# Side-chain swaps in a minibinder against ribonuclease VapC

The target was ribonuclease VapC.

Target sequence: MSVLVDTSVWVDHFRRPLPALIQLLRSDNVLTHPLVMLELACGTPPEPRARTLGDLALLRQTRLAMPGEVADWIERERLYGRGCGAVDCSLLASVLLTASTRLWTRDRRLAELAEQFGVHYVPPDLP

Starting binder sequence: MRRRLTREEVLEGAKALAARRSLAGDPPLTLAEFREALRERARRMDGAEEEDVEELVEEFHEKAREIYGEEEVVNDDEGGEVAFARRR

This is the structural model for those sequences.
């Protein structure tokens, strides 16, 4: 079982290491997505910036739902007008395309959608 | 039958292990650990022989030092470390 870790979780991890994310990294169960990478690149990842972004880029990726696929999915599932943006929908759609994969996010609305589709990752309570 | 790997995939896999340890905050890979990761993956290359595997391991190690800089690697027989930091 693999976990797509969204931007909000990476930001928390960089501020204060998350034991659950550390375990996923050690077991090679963390996936990336180009849009998560892009959002992190817009922020202030740990220095040296190029090393942090380079390390993230070496993680495995989900399958990528293309914009047209995401748009069709939004229409089919009536996800429009519910406060989730294009990035959130793209991440969730990509998780749904990828076998045995869940989505870890701090965004409550995205977490609720992920739970609706049965792919929400709830990290264990670790010290 | 396992999928065969290209030379590029061998290096990429070993670098991915190093990246996961760095992101986890674990100690950097030692030189021995990096060489073993390269060796393990190189055995999955098409046509690989033990002598070719060892030559490839040395080549990738030297290339990694050139790309990521010497200050990120402790070079000795007892536990050189390999880091994938970019040079300025």
């Amino acid at each position: 079982m693999s976990v797509l870790v969204d931007t909000s979780v990476w930001v928390d991890h960089f501020r204060r290491p998350l034991p659950a994310l550390i375990q996923l990294l050690r077991s090679d169960n963390v996936l990336t997505h180009p849009l998560v990478m892009l959002e992190l690149a817009c922020g202030t990842p740990p220095e040296p910036r190029a090393r942090t972004l380079g390390d993230l880029a070496l993680l495995r990726q989900t399958r990528l739902a293309m914009p047209g696929e995401v748009a069709d999915w939004i229409e089919r599932e009536r996800l429009y007008g519910r406060g989730c943006g294009a990035v959130d929908c793209s991440l969730l759609a990509s998780v749904l395309l990828t076998a045995s994969t869940r989505l870890w996010t701090r965004d409550r609305r995205l977490a609720e959608l992920a739970e609706q589709f049965g792919v929400h990752y709830v990290p264990p309570d670790l010290p | 039958m396992r999928r065969r790997l290209t030379r590029e995939e061998v290096l990429e896999g070993a670098k991915a292990l190093a990246a996961r340890r760095s992101l986890a905050g674990d100690p950097p890979l030692t030189l021995a650990e990096f060489r073993e990761a390269l060796r393990e993956r190189a055995r999955r290359m098409d046509g690989a022989e033990e002598e070719d595997v060892e030559e490839l391991v040395e080549e990738f190690h030297e290339k990694a030092r050139e790309i990521y800089g010497e200050e990120e690697v402790v070079n000795d027989d007892e536990g050189g470390e390999v880091a994938f930091a970019r040079r300025r």

All structures and effects on binding described here were predicted by computer, and none was measured in a laboratory.

## The first helix and the C-terminal loop

The first trial put isoleucine in place of Arg20 and asparagine in place of Leu23, both in the binder's first helix. Arg20 had formed a salt bridge with target Asp28 and a hydrogen bond to the backbone of target Leu25. Leu23 had nestled among target Trp10, Leu25, Asp55, Leu56 and Leu59. Binding after these swaps was predicted to be far weaker, and the variant could not be placed reliably on the target. Either the loss of a charge pair or a polar amide in oily surroundings could have been responsible.

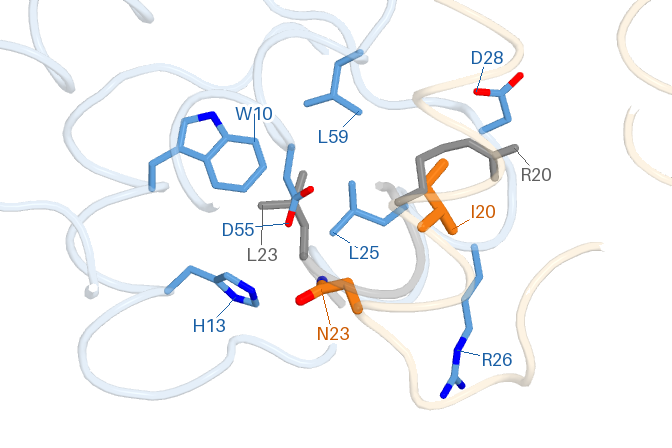
Isoleucine in place of Arg20 and asparagine in place of Leu23, with old side chains gray, new ones orange, and target residues including Trp10, Leu25 and Asp28 blue. Throughout, dashed lines are the polar contacts of just the one model drawn; the discussion ignores those that don't recur across predictions.

The next trial placed tryptophan at position 24 of the same helix, where alanine had touched target Ile22 and Leu25, and valine in place of Phe84, a loop residue with no lasting contact. Against the working design, still the starting sequence, modelled binding was far weaker. No dependable complex emerged. The bulky indole may not have fitted, although this trial did not separate the two swaps.

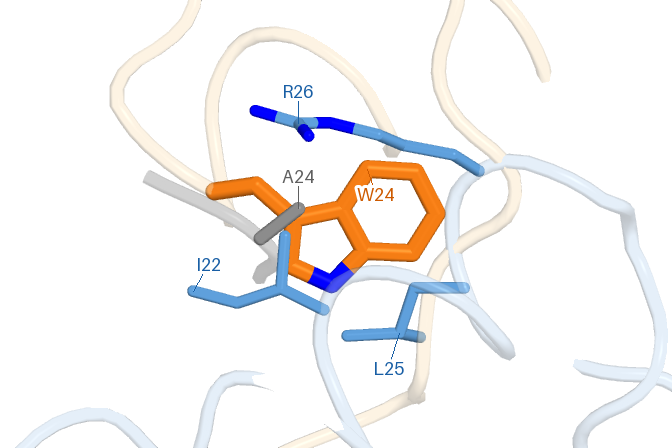
Tryptophan in place of Ala24, overlaid on the earlier pose beside target Ile22, Leu25 and Arg26.

Methionine was then tried in place of Arg86, a binder loop residue that had no regular partner on the target. In terms of binding, the variant was predicted to be essentially unchanged. Methionine found no partner either, and the swap was not kept.

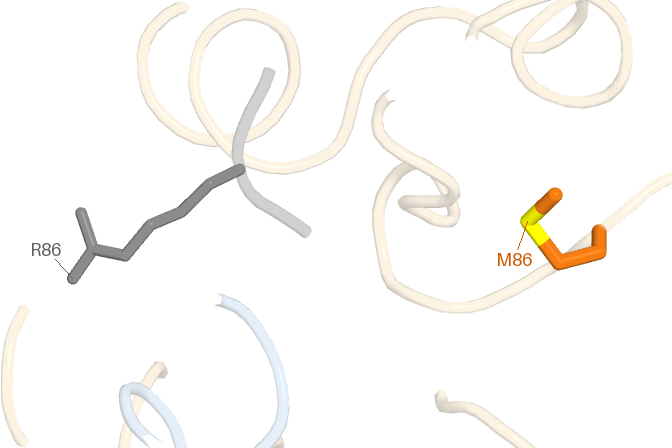
Methionine in place of Arg86, with the old binder overlaid on the new pose and no target residue near enough to draw.

Another trial combined phenylalanine in place of Lys15, which had grazed target Leu58, with lysine in place of Leu23, which had lain against target Trp10 and the nearby leucines. Binding after this pair was computed to be far weaker, with no trustworthy pose. Burying a charge among hydrophobic groups is costly, so Lys23 was the likelier cause, though Phe15 may have contributed.

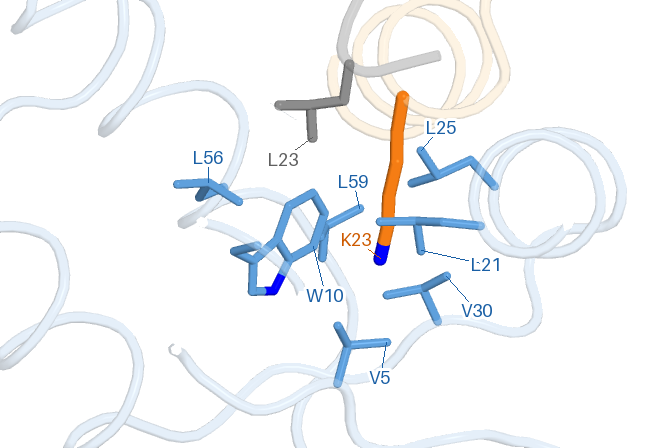
Lysine in place of Leu23, overlaid on the earlier pose among target residues including Trp10, Leu25, Leu56 and Leu59.

Leucine in place of Ala24 was tested alone, at the contact with target Ile22 and Leu25. Compared with the working design, it was expected to bind far more weakly. Its position on the target was uncertain. Since leucine is nonpolar like alanine, size was the probable difficulty.

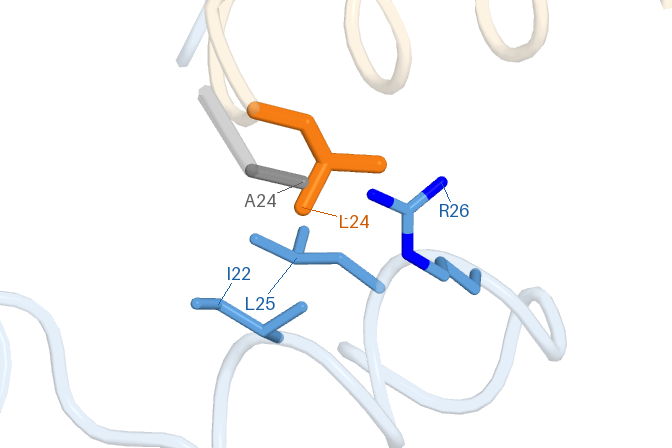
Leucine in place of Ala24, near target Ile22, Leu25 and Arg26.

Next came lysine in place of Ala19, whose methyl group had rested against target Asp55 and Leu58. Predicted binding was severely impaired, and no convincing arrangement was found. Lysine might in principle have paired with the aspartate, but the helix may have lain too close to the target to admit a long, charged chain.

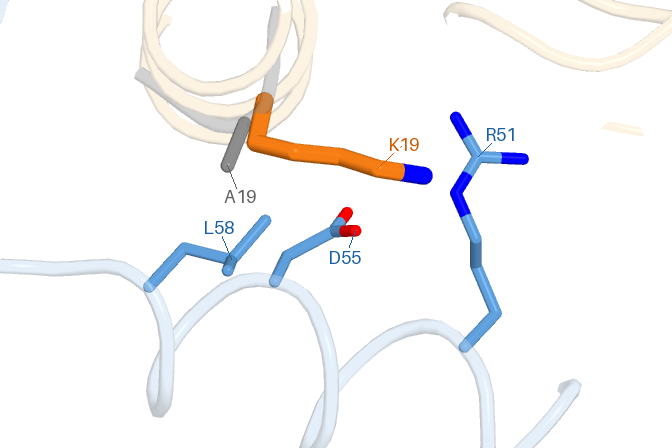
Lysine in place of Ala19, near target Arg51, Asp55 and Leu58.

## Around target Leu58, Asp55 and Leu25

Earlier in the first helix, a trial put arginine in place of Glu12, which had made no consistent contact, and leucine in place of Lys15, which had only brushed target Leu58. Binding after these swaps was predicted to be stronger, and both entered the working design. Arg12 and Leu15 each lay against target Leu58, and Arg12 donated a hydrogen bond to the backbone of target Ala57. Binder Tyr68 also gained a hydrogen bond to target Asp55. Better burial of Leu58 plausibly helped, but neither swap could be credited alone.

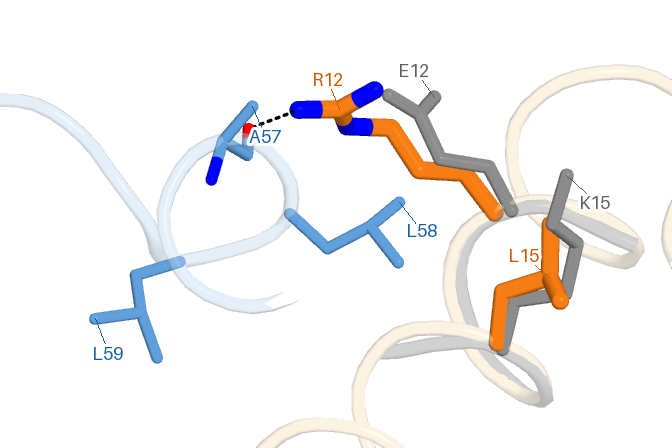
Arginine in place of Glu12 and leucine in place of Lys15, beside target Ala57, Leu58 and Leu59.

The following trial put phenylalanine in place of Leu23, in the hydrophobic patch around target Trp10, and glycine in place of Tyr68. That tyrosine, in the third helix, had touched target Arg51 and hydrogen-bonded to target Asp55. Against the working design, computed binding was about equivalent, and neither swap was retained. Phe23 kept leucine's contacts and also reached target Phe14, while Gly68 made no lasting contact and binder Ser22 lost its hydrogen bond to target Asp55. The patch apparently accepted a nonpolar ring, although a gain there could have masked losses elsewhere.

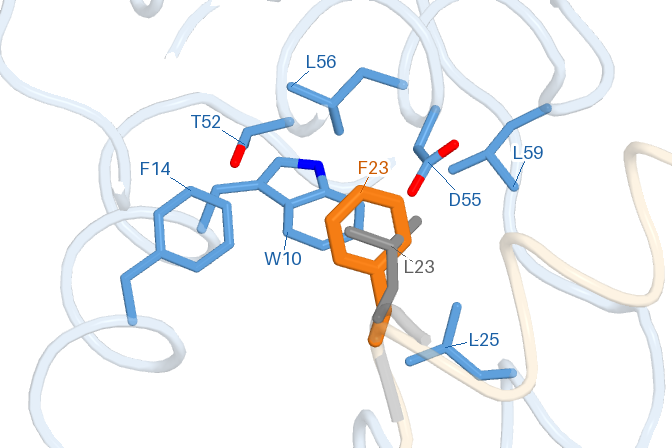
Phenylalanine in place of Leu23, among target residues including Trp10, Phe14, Leu25, Leu56 and Leu59.

Arginine in place of Ala19 again altered the contact with target Asp55 and Leu58. The variant's binding was modelled as greatly impaired, with no reliable placement. Together with the lysine result, this suggested a need for a small residue, though both replacements had added positive charge as well as length.

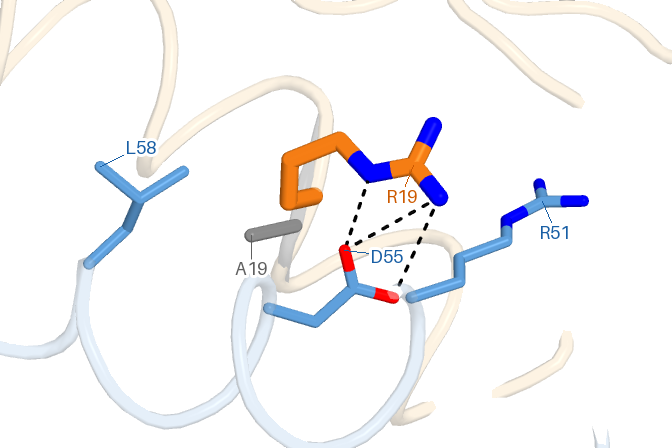
Arginine in place of Ala19, near target Arg51, Asp55 and Leu58.

Tyrosine in place of Ala24 was paired with histidine in place of Arg87. In this working design, Ala24 had touched target Leu25, while Arg87 in the loop had made a hydrogen bond to target Thr52 and a salt bridge with target Asp55. Binding afterward was predicted to be far weaker, and the complex was too uncertain to interpret. Crowding at position 24 would agree with the tryptophan and leucine variants, but removing the arginine may have added to the cost.

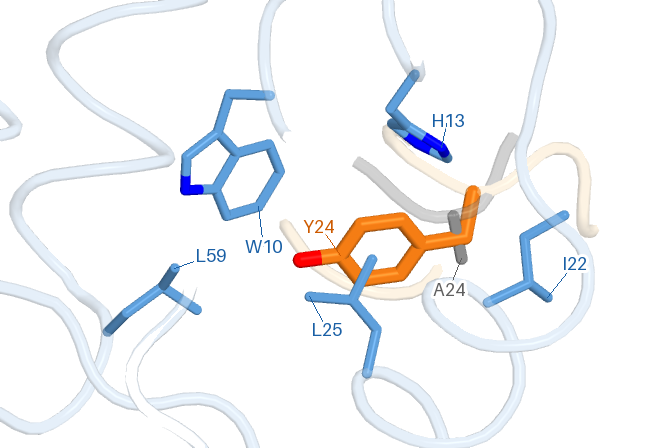
Tyrosine in place of Ala24, overlaid on the earlier pose near target Trp10, His13, Ile22, Leu25 and Leu59.

## The supporting helices and the interface rim

In the binder's second helix, leucine was tried in place of Phe34, which had no persistent contact with the target. Relative to the working design, predicted binding was stronger, so Leu34 was carried forward with Arg12 and Leu15. The leucine did not engage the target either, but the binder shifted on its surface. Direct contacts did not explain the gain; altered packing within the binder was one possibility.

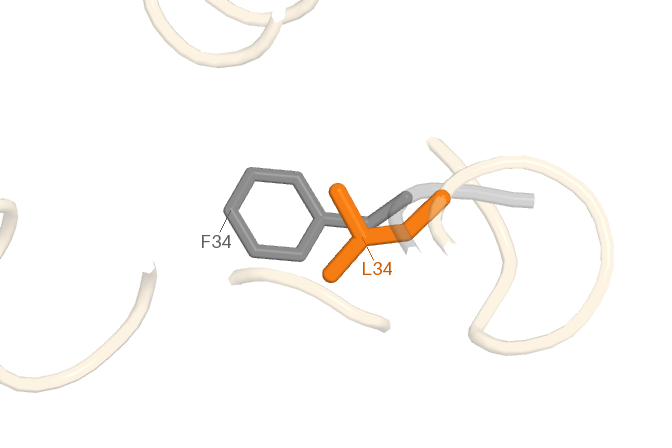
Leucine in place of Phe34, with no target residue close enough to show.

Arginine was next put in place of Phe84, a loop residue that now leaned on target Arg51. As modelled, the variant's binding was practically unchanged, and the working design stood. The pose moved and Arg84 held no regular contact, which suggested that the ring's contribution was dispensable.

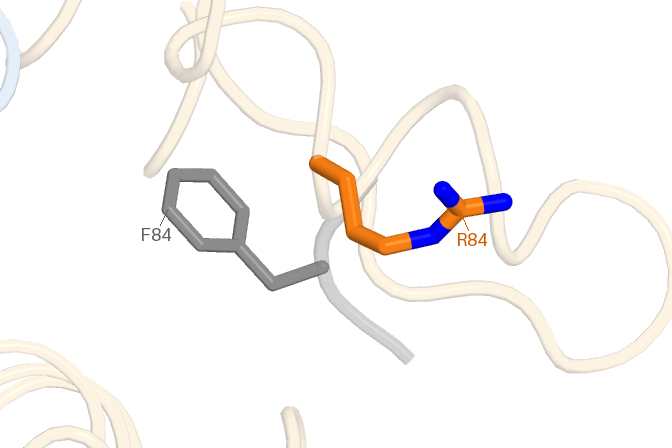
Arginine in place of Phe84, with the old binder superimposed on the new pose and no target residue within drawing range.

In the third helix, phenylalanine in place of His61 changed a residue that had not engaged the target. Binding after this swap was computed to be about the same, and histidine stayed. The binder sat somewhat differently, but the new ring also lacked a target partner, consistent with the neutral result.

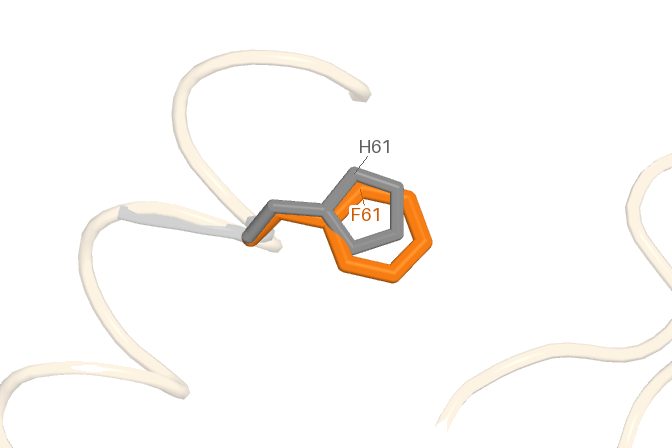
Phenylalanine in place of His61, with no target residue near enough to appear.

A further trial put valine in place of Arg12 and glutamate in place of Arg86. The former arginine had contacted target Leu58 and the backbone of target Ala57, and the latter had come to rest on target Pro48. Set against the working design, the pair was roughly equivalent in predicted binding and was not adopted. In a shifted pose, Val12 only skimmed target Leu58 and Glu86 only skimmed target Pro48, while the backbone of binder Ala85 gained a hydrogen bond to target Arg51. The Arg12 hydrogen bond therefore seemed replaceable.

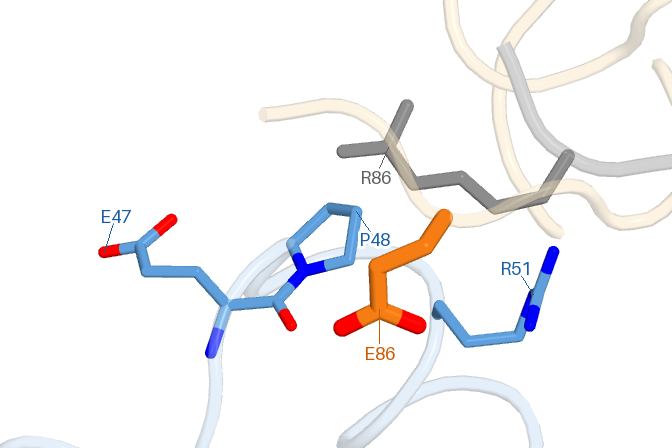
Glutamate in place of Arg86, with the old binder overlaid on the new pose near target Glu47, Pro48 and Arg51.

Tyrosine was then tested in place of Glu72. This loop residue had formed a salt bridge with target Arg51 at the start but had no stable contact in the working design. The variant was expected to be largely unchanged in binding, and the swap was dropped. The pose adjusted and binder Glu71 met target Pro48, yet Tyr72 itself found no lasting hold, probably leaving it little to contribute.

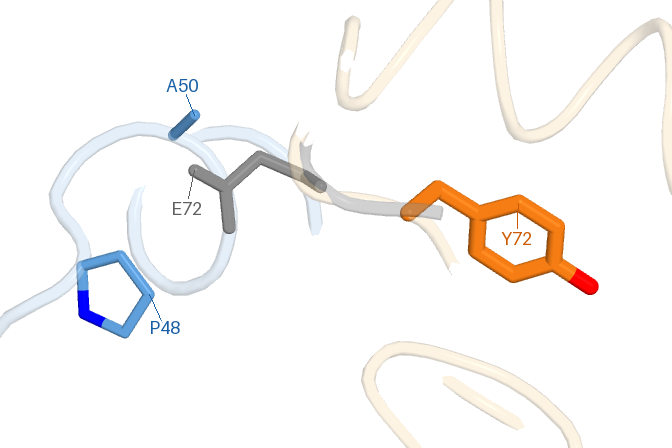
Tyrosine in place of Glu72, near target Pro48 and Ala50.

## The hydrophobic patch and its polar surroundings

Isoleucine in place of Arg12 was combined with tyrosine in place of Leu23. Arg12 had contacted target Ala57 and Leu58, and Leu23 had sat among target Trp10, Leu25, Asp55, Leu56 and Leu59. Binding after these swaps was predicted to be far weaker.

Ile12 still lay on target Leu58. Tyr23, however, hydrogen-bonded to target Thr52 and Asp55 and touched target Phe14, giving up target Trp10, Leu25 and Leu59. As the binder moved, its Ala16 met target Leu58, its Ala19 and Ile67 left that residue, and its Ser22 lost the bond to target Asp55. Variants containing Val12 or Phe23 had been tolerated, so the tyrosine hydroxyl was the likeliest cause: its need for polar partners may have drawn the ring away from much of the hydrophobic patch.

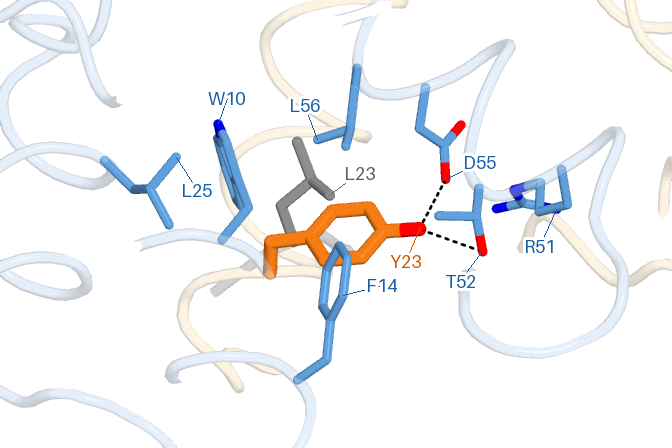
Tyrosine in place of Leu23, among target residues including Trp10, Phe14, Thr52 and Asp55.

Alanine in place of Ser22 removed a first-helix hydroxyl that had hydrogen-bonded to target Asp55. Beside the working design, the variant was about equivalent in modelled binding, and serine remained. Ala22 scarcely reached the aspartate, the pose shifted, and the backbone of binder Ala85 bonded to target Arg51. Hydrogen bonds at a surface compete with water, which may explain why this one could be spared.

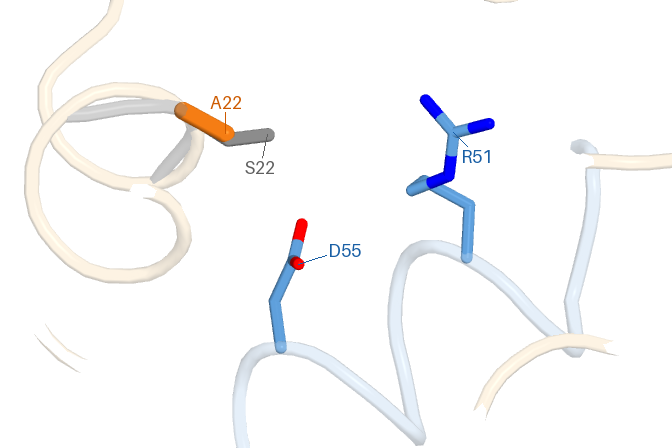
Alanine in place of Ser22, beside target Arg51 and Asp55.

Asparagine in place of Glu72 came with glutamate in place of Asn75, both at loop positions lacking a regular target contact. In binding terms, the variant was computed to be much the same, and neither swap was kept. With the binder repositioned, Asn72 touched target Pro48 while Glu75 remained free. The added contact was apparently worth little.

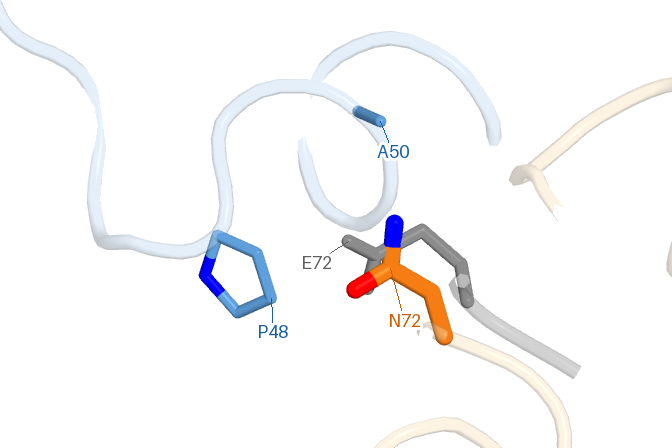
Asparagine in place of Glu72, near target Pro48 and Ala50.

Tyrosine was tried alone in place of Arg20, which had paired with target Asp28, bonded to the backbone of target Leu25, and lain against target Leu25 and Leu59. Binding after this swap was predicted to be weaker. In an altered pose, Tyr20 hydrogen-bonded to target Asp28 and still touched target Leu59, but the salt bridge and the contacts with target Leu25 were gone. A neutral ring probably could not match arginine's combination of charge and flexible reach.

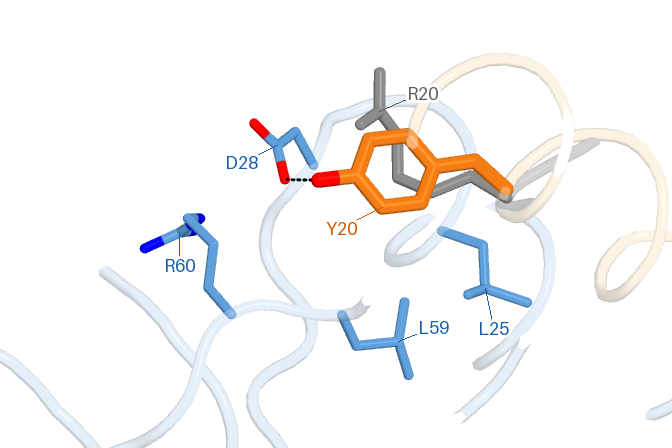
Tyrosine in place of Arg20, near target Leu25, Asp28, Leu59 and Arg60.

## The interface as a whole

The best design carried arginine in place of Glu12, leucine in place of Lys15 and leucine in place of Phe34. It was predicted to bind far better than the start, and its interface was modelled with confidence.

Final binder sequence: MRRRLTREEVLRGALALAARRSLAGDPPLTLAELREALRERARRMDGAEEEDVEELVEEFHEKAREIYGEEEVVNDDEGGEVAFARRR

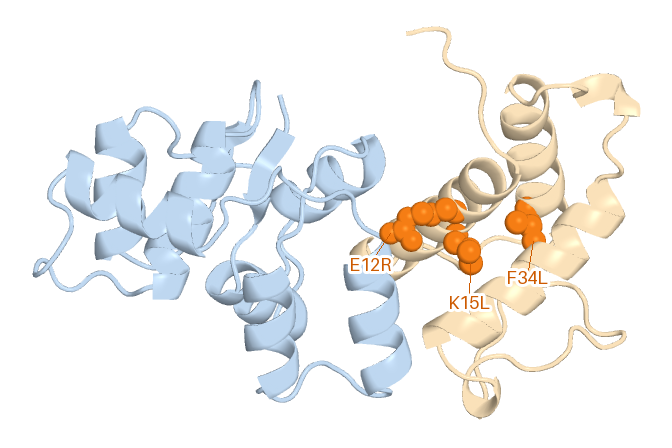
The whole final complex, with the target pale blue, the binder pale orange, and side chains that differ from the start as orange spheres.

The predictions favored a binder whose first helix carried most of the interface. At binder position 23 they favored a nonpolar side chain against target Trp10, Leu25, Leu56 and Leu59. Leucine suited it and phenylalanine appeared acceptable, whereas variants with asparagine, lysine or tyrosine there, each alongside another swap, fared far worse. Arginine was preferred at position 20, facing target Asp28 and the Leu25 backbone. Alanine was preferred at positions 19 and 24, with long, positively charged residues to be avoided at the former and bulky ones at the latter.

Around this core, the predictions favored Arg12 and Leu15 together over target Leu58, although the arginine seemed replaceable, and Leu34 in the second helix, for reasons the contacts did not reveal. The bonds from binder Ser22 and Tyr68 to target Asp55 appeared less critical, and the salt bridge from binder Asp26 to target Arg26 went untested. Swaps confined to the binder's C-terminal loop made little difference to predicted binding.